A tryptophan on a loop of the target, the Mth938 domain-containing protein from Hippocampus comes, lay against the first helix of a 93-residue minibinder. All structures and binding outcomes described here were computed, and none was measured experimentally.

Target: MSSPEIVSLSWGRMAVKGAPSPYKDCKVWPGGSRAWDWRETGTEHRPGVQVADVQEVLDKGVDLLLIGRGMNMALQVPPSTVERVTATGVQVRVLQTEAAVAEYNRLARGGANVGGVFHSTC

Starting binder: NEEEEEEEEDEEARLLKYRIMQSYRAQERHLAEMKVSPDKVEEFLNRMENRPADEFFKILNEMNRFMNEVIEEYQRRMEEEEEEEEEEEEEGQ

Computed backbone of the complex, before any changes:
């Protein structure tokens, strides 16, 4: 299973190869994607991303997790979240969402076992 | 000088909040295409304007949830319409 390309990104809209509809926020992993719904975990911009937000992607066995923290970088990513993920052996990169998508696509095209969660608004 | 440091920190927070608000205003047409009402977006932005960071980000989270609900409903309706169309085509064959 390969990591699907994020074929377009604009404010509030992300299209992923193989997905039937675009997303506002999304999770991607080798072989799939779905909407990233913050209501499932109770996540808010502050204090930000929780391990629960990324666990589904980690469970797919990725080597590298990209976190797109918003176009204005308003979504916080607590150091404790990063530490808990890296303790499982997974590398984490936290970037502004345009940069995160670009890096994700580069790695996916190169065949890396990469997944991510991306916030496409602020 | 603590007063200068507080002013610089406040100014950075103020600029971040301003950039967030301008981003939403710049995207109103695009959001409307996904059925997110420009009037509703402006209502949220007016509530957020000039608020301390805690209040600002609470309202921002409310707006984020509102947008998710609208976009999910729009997409669910589009998917249901596609499924009904496919079923009618199969029966019509």
């Amino acid at each position: 299973m390969s990591s699907p390309e994020i074929v377009s990104l604009s404010w509030g809209r992300m299209a992923v190869k193989g997905a039937p509809s675009p997303y506002k926020d999304c999770k991607v992993w080798p072989g799939g994607s779905r909407a990233w719904d913050w209501r499932e975990t109770g996540t808010e911009h502050r204090p930000g991303v929780q391990v629960a937000d990324v666990q589904e992607v980690l469970d797919k066995g990725v080597d590298l997790l990209l976190i797109g923290r918003g176009m204005n970088m308003a979504l916080q990513v607590p150091p404790s979240t990063v530490e808990r993920v890296t303790a499982t052996g997974v590398q984490v990169r936290v970037l502004q969402t345009e940069a995160a998508v670009a890096e994700y696509n580069r790695l996916a095209r190169g065949g890396a076992n990469v997944g991510g969660v991306f916030h496409s608004t602020c | 000088n603590e007063e200068e440091e507080e002013e610089e920190e406040d100014e950075e927070a103020r600029l971040l909040k301003y950039r967030i608000m301008q981003s939403y205003r710049a995207q109103e047409r695009h959001l409307a295409e996904m059925k997110v009402s420009p009037d509703k977006v402006e209502e949220f932005l007016n509530r957020m304007e000039n608020r301390p960071a805690d209040e600002f980000f609470k309202i921002l989270n409310e707006m984020n949830r509102f947008m998710n609900e609208v976009i999910e409903e729009y997409q669910r309706r589009m998917e249901e319409e596609e499924e009904e169309e496919e079923e009618e085509e199969e029966e019509g064959q």

Binder helix 1 contacted the target's Trp11, Asn72 and Cys122, while helix 3 ran past its Lys24, Arg39 and Glu44 to Arg46. Each variant was built on and compared with the reference, the best design up to that point. All mutations were in the binder.

## Variant 1: F57L+K58R

In helix 3, Phe57 packed against target Arg46, while Lys58 had no steady contact. The pair was predicted to be strongly deleterious, and no reliable binding pose emerged. Leucine may have been a poor substitute for a flat ring against arginine, although the two mutations were not separated.

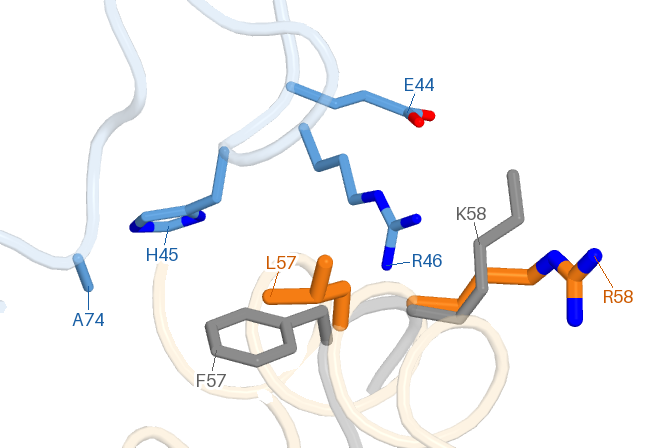
F57L+K58R near target Glu44, His45 and Arg46, with old side chains in gray, new ones in orange and target residues in blue. Throughout, dashed lines are the polar contacts of just the one model drawn; a bond that most other predictions lack is treated as absent in the text.

## Variant 2: I20R+E72N

Ile20 in helix 1 rested on target Asn72, Ala74 and Cys122. Glu72 in helix 3 formed a salt bridge with target Arg39, close to the like-charged Asp37. A large reduction in affinity was expected, and the binder could not be placed confidently. Either charging a nonpolar contact or losing the salt bridge could have been responsible.

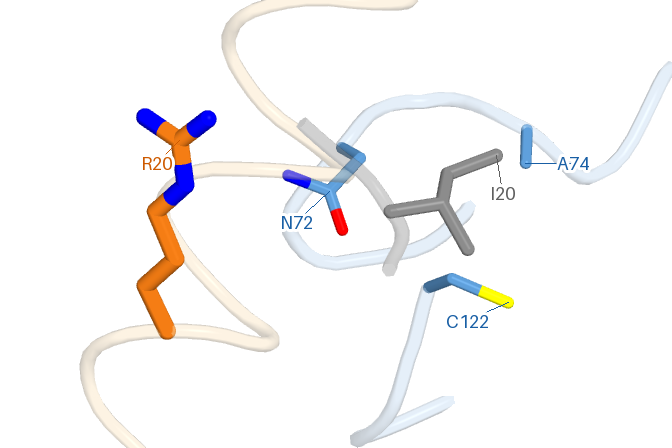
I20R, overlaid on the reference pose, with target Asn72, Ala74 and Cys122.

## Variant 3: N64K

Asn64 in helix 3 hydrogen-bonded to target Lys24 and packed against Trp38 and His45. Lysine was predicted to be highly deleterious and left the pose uncertain. A longer, positive side chain probably crowded the site and repelled Lys24.

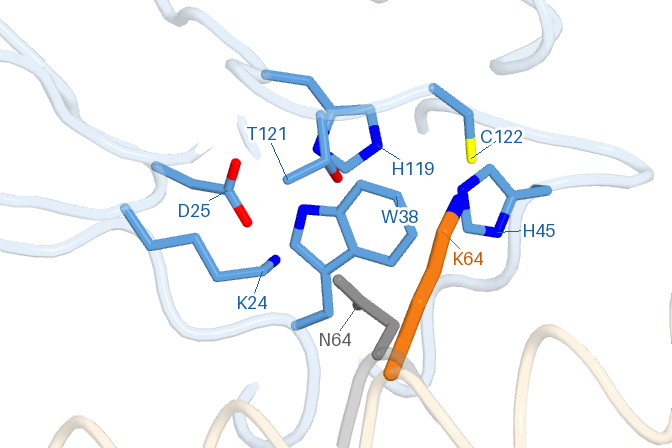
N64K, overlaid on the reference pose, among target Lys24, Trp38 and His45.

## Variant 4: E69Q+I71R

Further along helix 3, Glu69 paired with target Arg39, and Ile71 lay against target Lys24. Together the mutations were expected to reduce affinity sharply, with no dependable pose. Both made the binder more positive opposite basic target residues, a plausible shared cause.

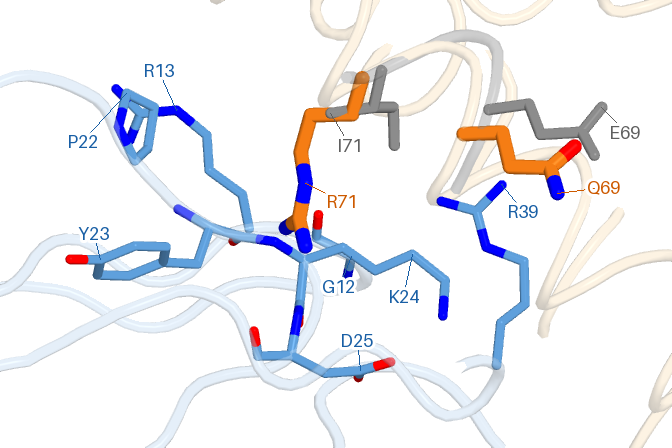
E69Q+I71R, overlaid on the reference pose, near target Lys24 and Arg39.

## Variant 5: N61G

Asn61 in helix 3 packed against target Glu44 and hydrogen-bonded to both the backbone and side chain of His45. Glycine was predicted to be deleterious, and the binding geometry became uncertain. Removing the side chain presumably cost those bonds and may have loosened the helix.

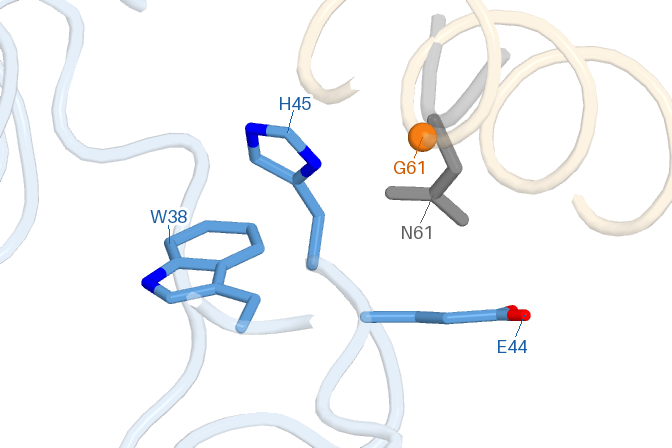
N61G beside target Trp38, Glu44 and His45.

## Variant 6: N61D

The same asparagine, bonded to target His45, was changed to aspartate. This was expected to enhance affinity greatly, and the variant became the reference.

Asp61 kept both hydrogen bonds and the packing against Glu44, while binder His30 gained packing on target Trp11. A carboxylate may accept hydrogen bonds from His45 more strongly than an amide does. However, it also sat near the like-charged Glu44, so the contacts did not fully explain the gain.

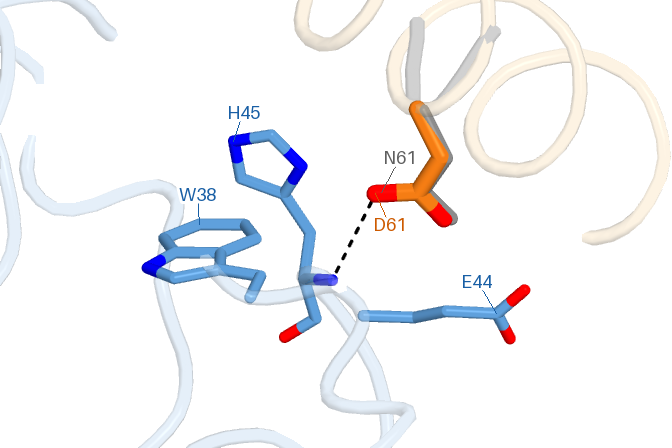
N61D beside target Trp38, Glu44 and His45.

## Variant 7: N64D

With N61D in place, Asn64 hydrogen-bonded to target Lys24 and touched His45. Aspartate was predicted to be neutral and was not retained. It formed a salt bridge with Lys24 and a hydrogen bond to target Thr121. Those gains may have been offset by its proximity to target Asp25 and the loss of the bond from binder Asn68 to Lys24.

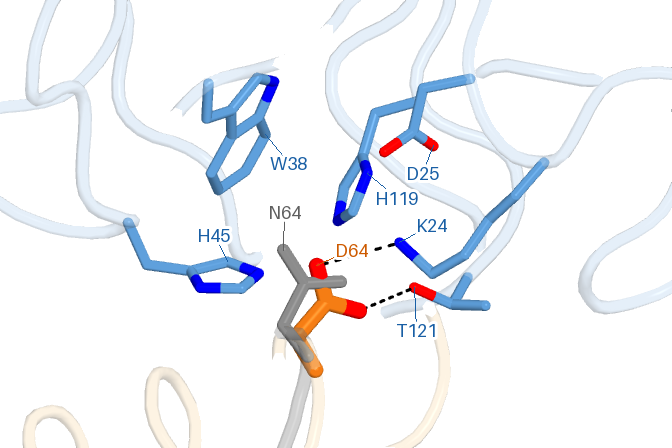
N64D among target Lys24, Asp25, His45 and Thr121.

## Variant 8: I20A+E69L

Ile20 covered target Asn72, Ala74 and Cys122, whereas Glu69 now only grazed target Arg39. The combination was predicted to be strongly deleterious. Ala20 scarcely reached Cys122, and Leu69 had no stable partner. Lost packing at position 20 was a likely contributor, though neither mutation was tested alone.

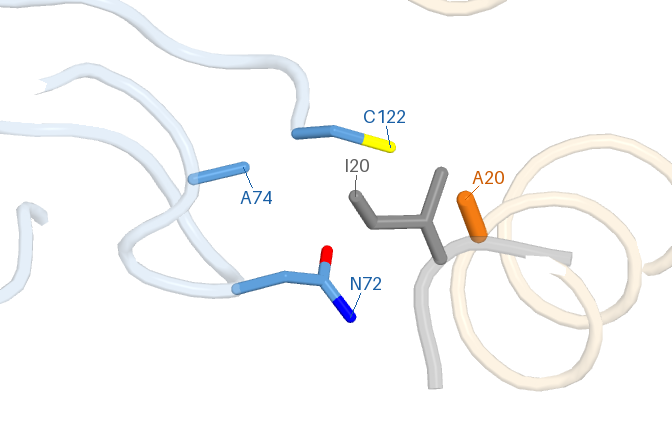
I20A facing target Asn72, Ala74 and Cys122.

## Variant 9: Y24E

Tyr24 in helix 1 packed against target Trp11 and Cys122. Glutamate was expected to reduce affinity substantially, and no credible pose was found. A charged side chain probably could not replace the ring on this largely nonpolar surface.

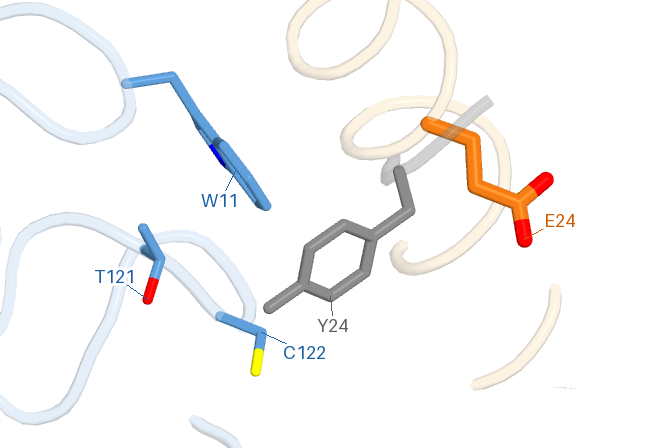
Y24E, overlaid on the reference pose, with target Trp11, Thr121 and Cys122.

## Variant 10: I20R

Ile20, which lay on target Asn72, Ala74 and Cys122, was this time the only residue changed. The mutation was predicted to be highly deleterious, again without a well-defined pose. Arginine alone was therefore enough to do the damage in this background, probably because the patch poorly accommodated its length and charge.

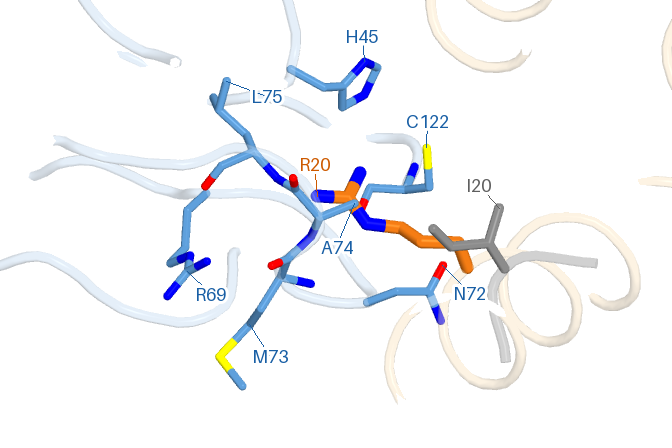
I20R, overlaid on the reference pose, near target Arg69, Asn72, Ala74 and Cys122.

## Variant 11: M67Q

Met67 in helix 3 lay against target Lys24. A large loss of affinity was expected with glutamine. The binder adopted a different pose, in which Gln67 hydrogen-bonded to target Arg69. Nonpolar packing along the lysine's carbon chain may have helped hold the original arrangement.

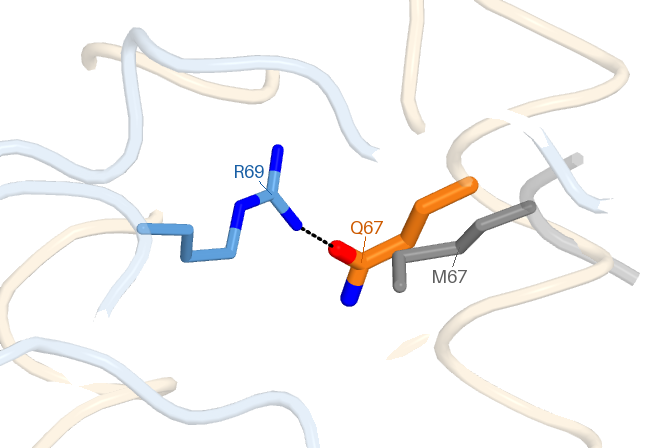
M67Q near target Arg69, with the earlier binder overlaid on the variant's pose.

## Variant 12: I20V+L31I

In helix 1, Ile20 contacted target Asn72, Ala74 and Cys122, while Leu31 only brushed target Trp11. The pair was predicted to be neutral, leaving the reference unchanged.

Val20 kept only Cys122, but Ile31 packed against Trp11. Binder Ser23 gained a hydrogen bond to Trp11 and binder Arg65 a salt bridge to target Glu44, while binder His30, Leu60 and Asn68 lost contacts. These conservative changes appeared to trade interactions roughly evenly.

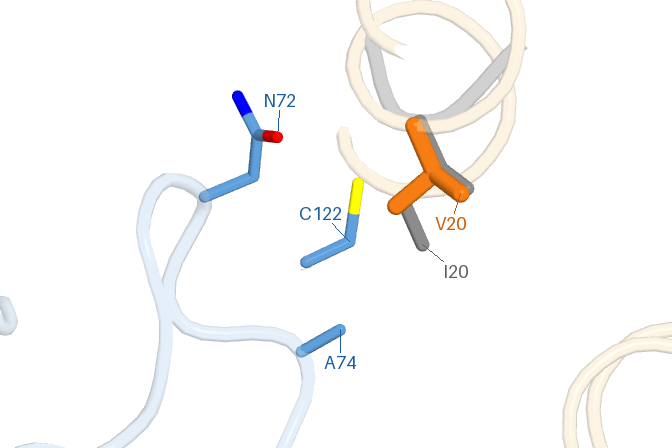
I20V facing target Asn72, Ala74 and Cys122.

## Variant 13: F57D

Phe57, the ring against target Arg46, was replaced with aspartate. Despite the complementary charge, this was expected to reduce affinity severely, and the pose was unresolved. The position apparently depended on a broad packing surface that a short acid could not supply.

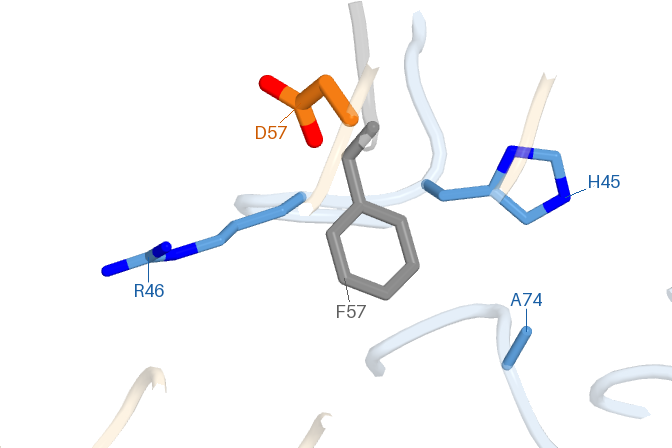
F57D near target His45, Arg46 and Ala74.

## Variant 14: R19K+E90A

Arg19 in helix 1 made marginal contact with target Asn72, and Glu90, late in helix 3, had no steady partner. The pair was predicted to be beneficial and was carried forward with N61D as the new reference.

Neither new residue gained a contact. Elsewhere, binder Tyr24 hydrogen-bonded to target Thr121, and binder Met34 packed against target Pro22 and Tyr23, while binder His30, Asn64 and Asn68 each lost an interaction. The benefit was probably indirect and could not be assigned to either mutation.

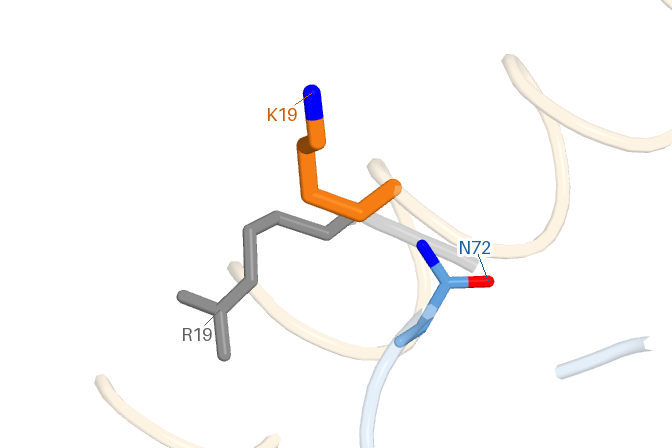
R19K beside target Asn72.

## Variant 15: Q27N+F57W

Gln27 in helix 1 packed against target Trp11, and Phe57 against target Arg46. Together the mutations were expected to reduce affinity. Asn27 still touched Trp11, and Trp57 reached both His45 and Arg46. Binder His30 gained hydrogen bonds, but the Tyr24 bond to target Thr121 and the Met34 packing on target Pro22 and Tyr23 disappeared. The bulkier ring may have shifted the binder.

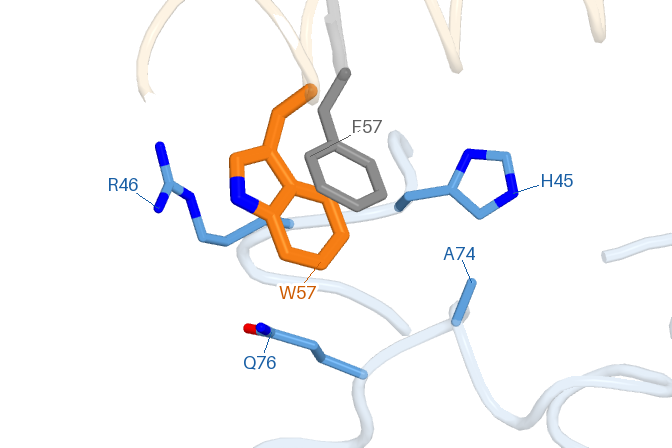
F57W near target His45, Arg46, Ala74 and Gln76.

## Variant 16: Q27N

Gln27, on target Trp11, was shortened without changing Phe57. The mutation was predicted to be neutral and was not kept. Asn27 preserved the packing. Binder His30 bonded to target Ser10 and Trp11, and binder Asp54 paired with target Arg46, perhaps offsetting Tyr24's lost contacts with target Thr121 and Cys122. This suggested that F57W, alone or in combination, accounted for the previous variant's decline.

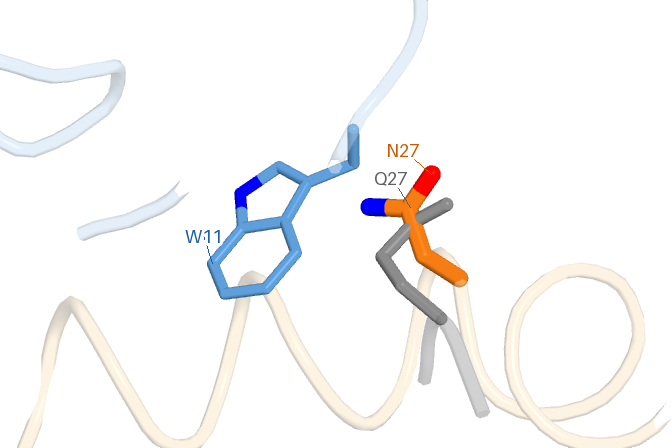
Q27N against target Trp11.

## Final design

The best design was variant 14, carrying R19K+N61D+E90A. Its interface was modelled with confidence, and it was expected to bind much more strongly than the starting binder.

Final binder: NEEEEEEEEDEEARLLKYKIMQSYRAQERHLAEMKVSPDKVEEFLNRMENRPADEFFKILDEMNRFMNEVIEEYQRRMEEEEEEEEEEEAEGQ

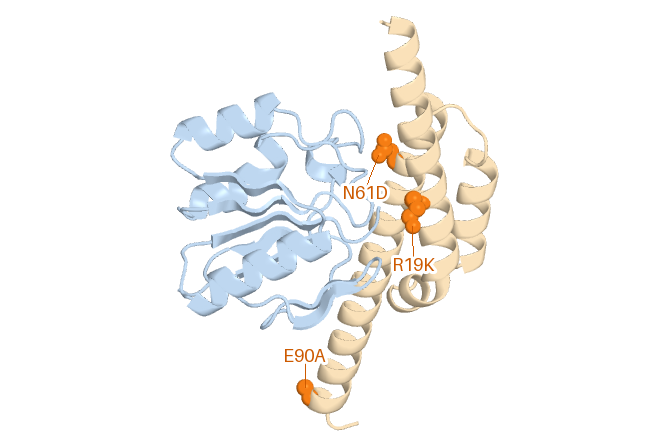
The final complex, with the target in pale blue, the binder in pale orange and side chains that differ from the start as orange spheres.

## What the predictions favored

On binder helix 1, the predictions favored a branched nonpolar residue at position 20 against target Cys122, and tyrosine at 24 against target Trp11 and Cys122. Position 27 accepted either glutamine or asparagine on Trp11.

On helix 3, they favored phenylalanine at 57 against target Arg46 and, most clearly, aspartate at 61 bonded to target His45. Target Lys24 was best served by asparagine or aspartate at binder position 64 and methionine at 67, with isoleucine retained at 71.

They disfavored arginine at binder position 20, acids in place of the rings at 24 and 57, glycine at 61, lysine at 64 and glutamine at 67. Alanine at 20, leucine or tryptophan at 57, and arginine at 71 were also suspect, although each was tested only alongside another mutation.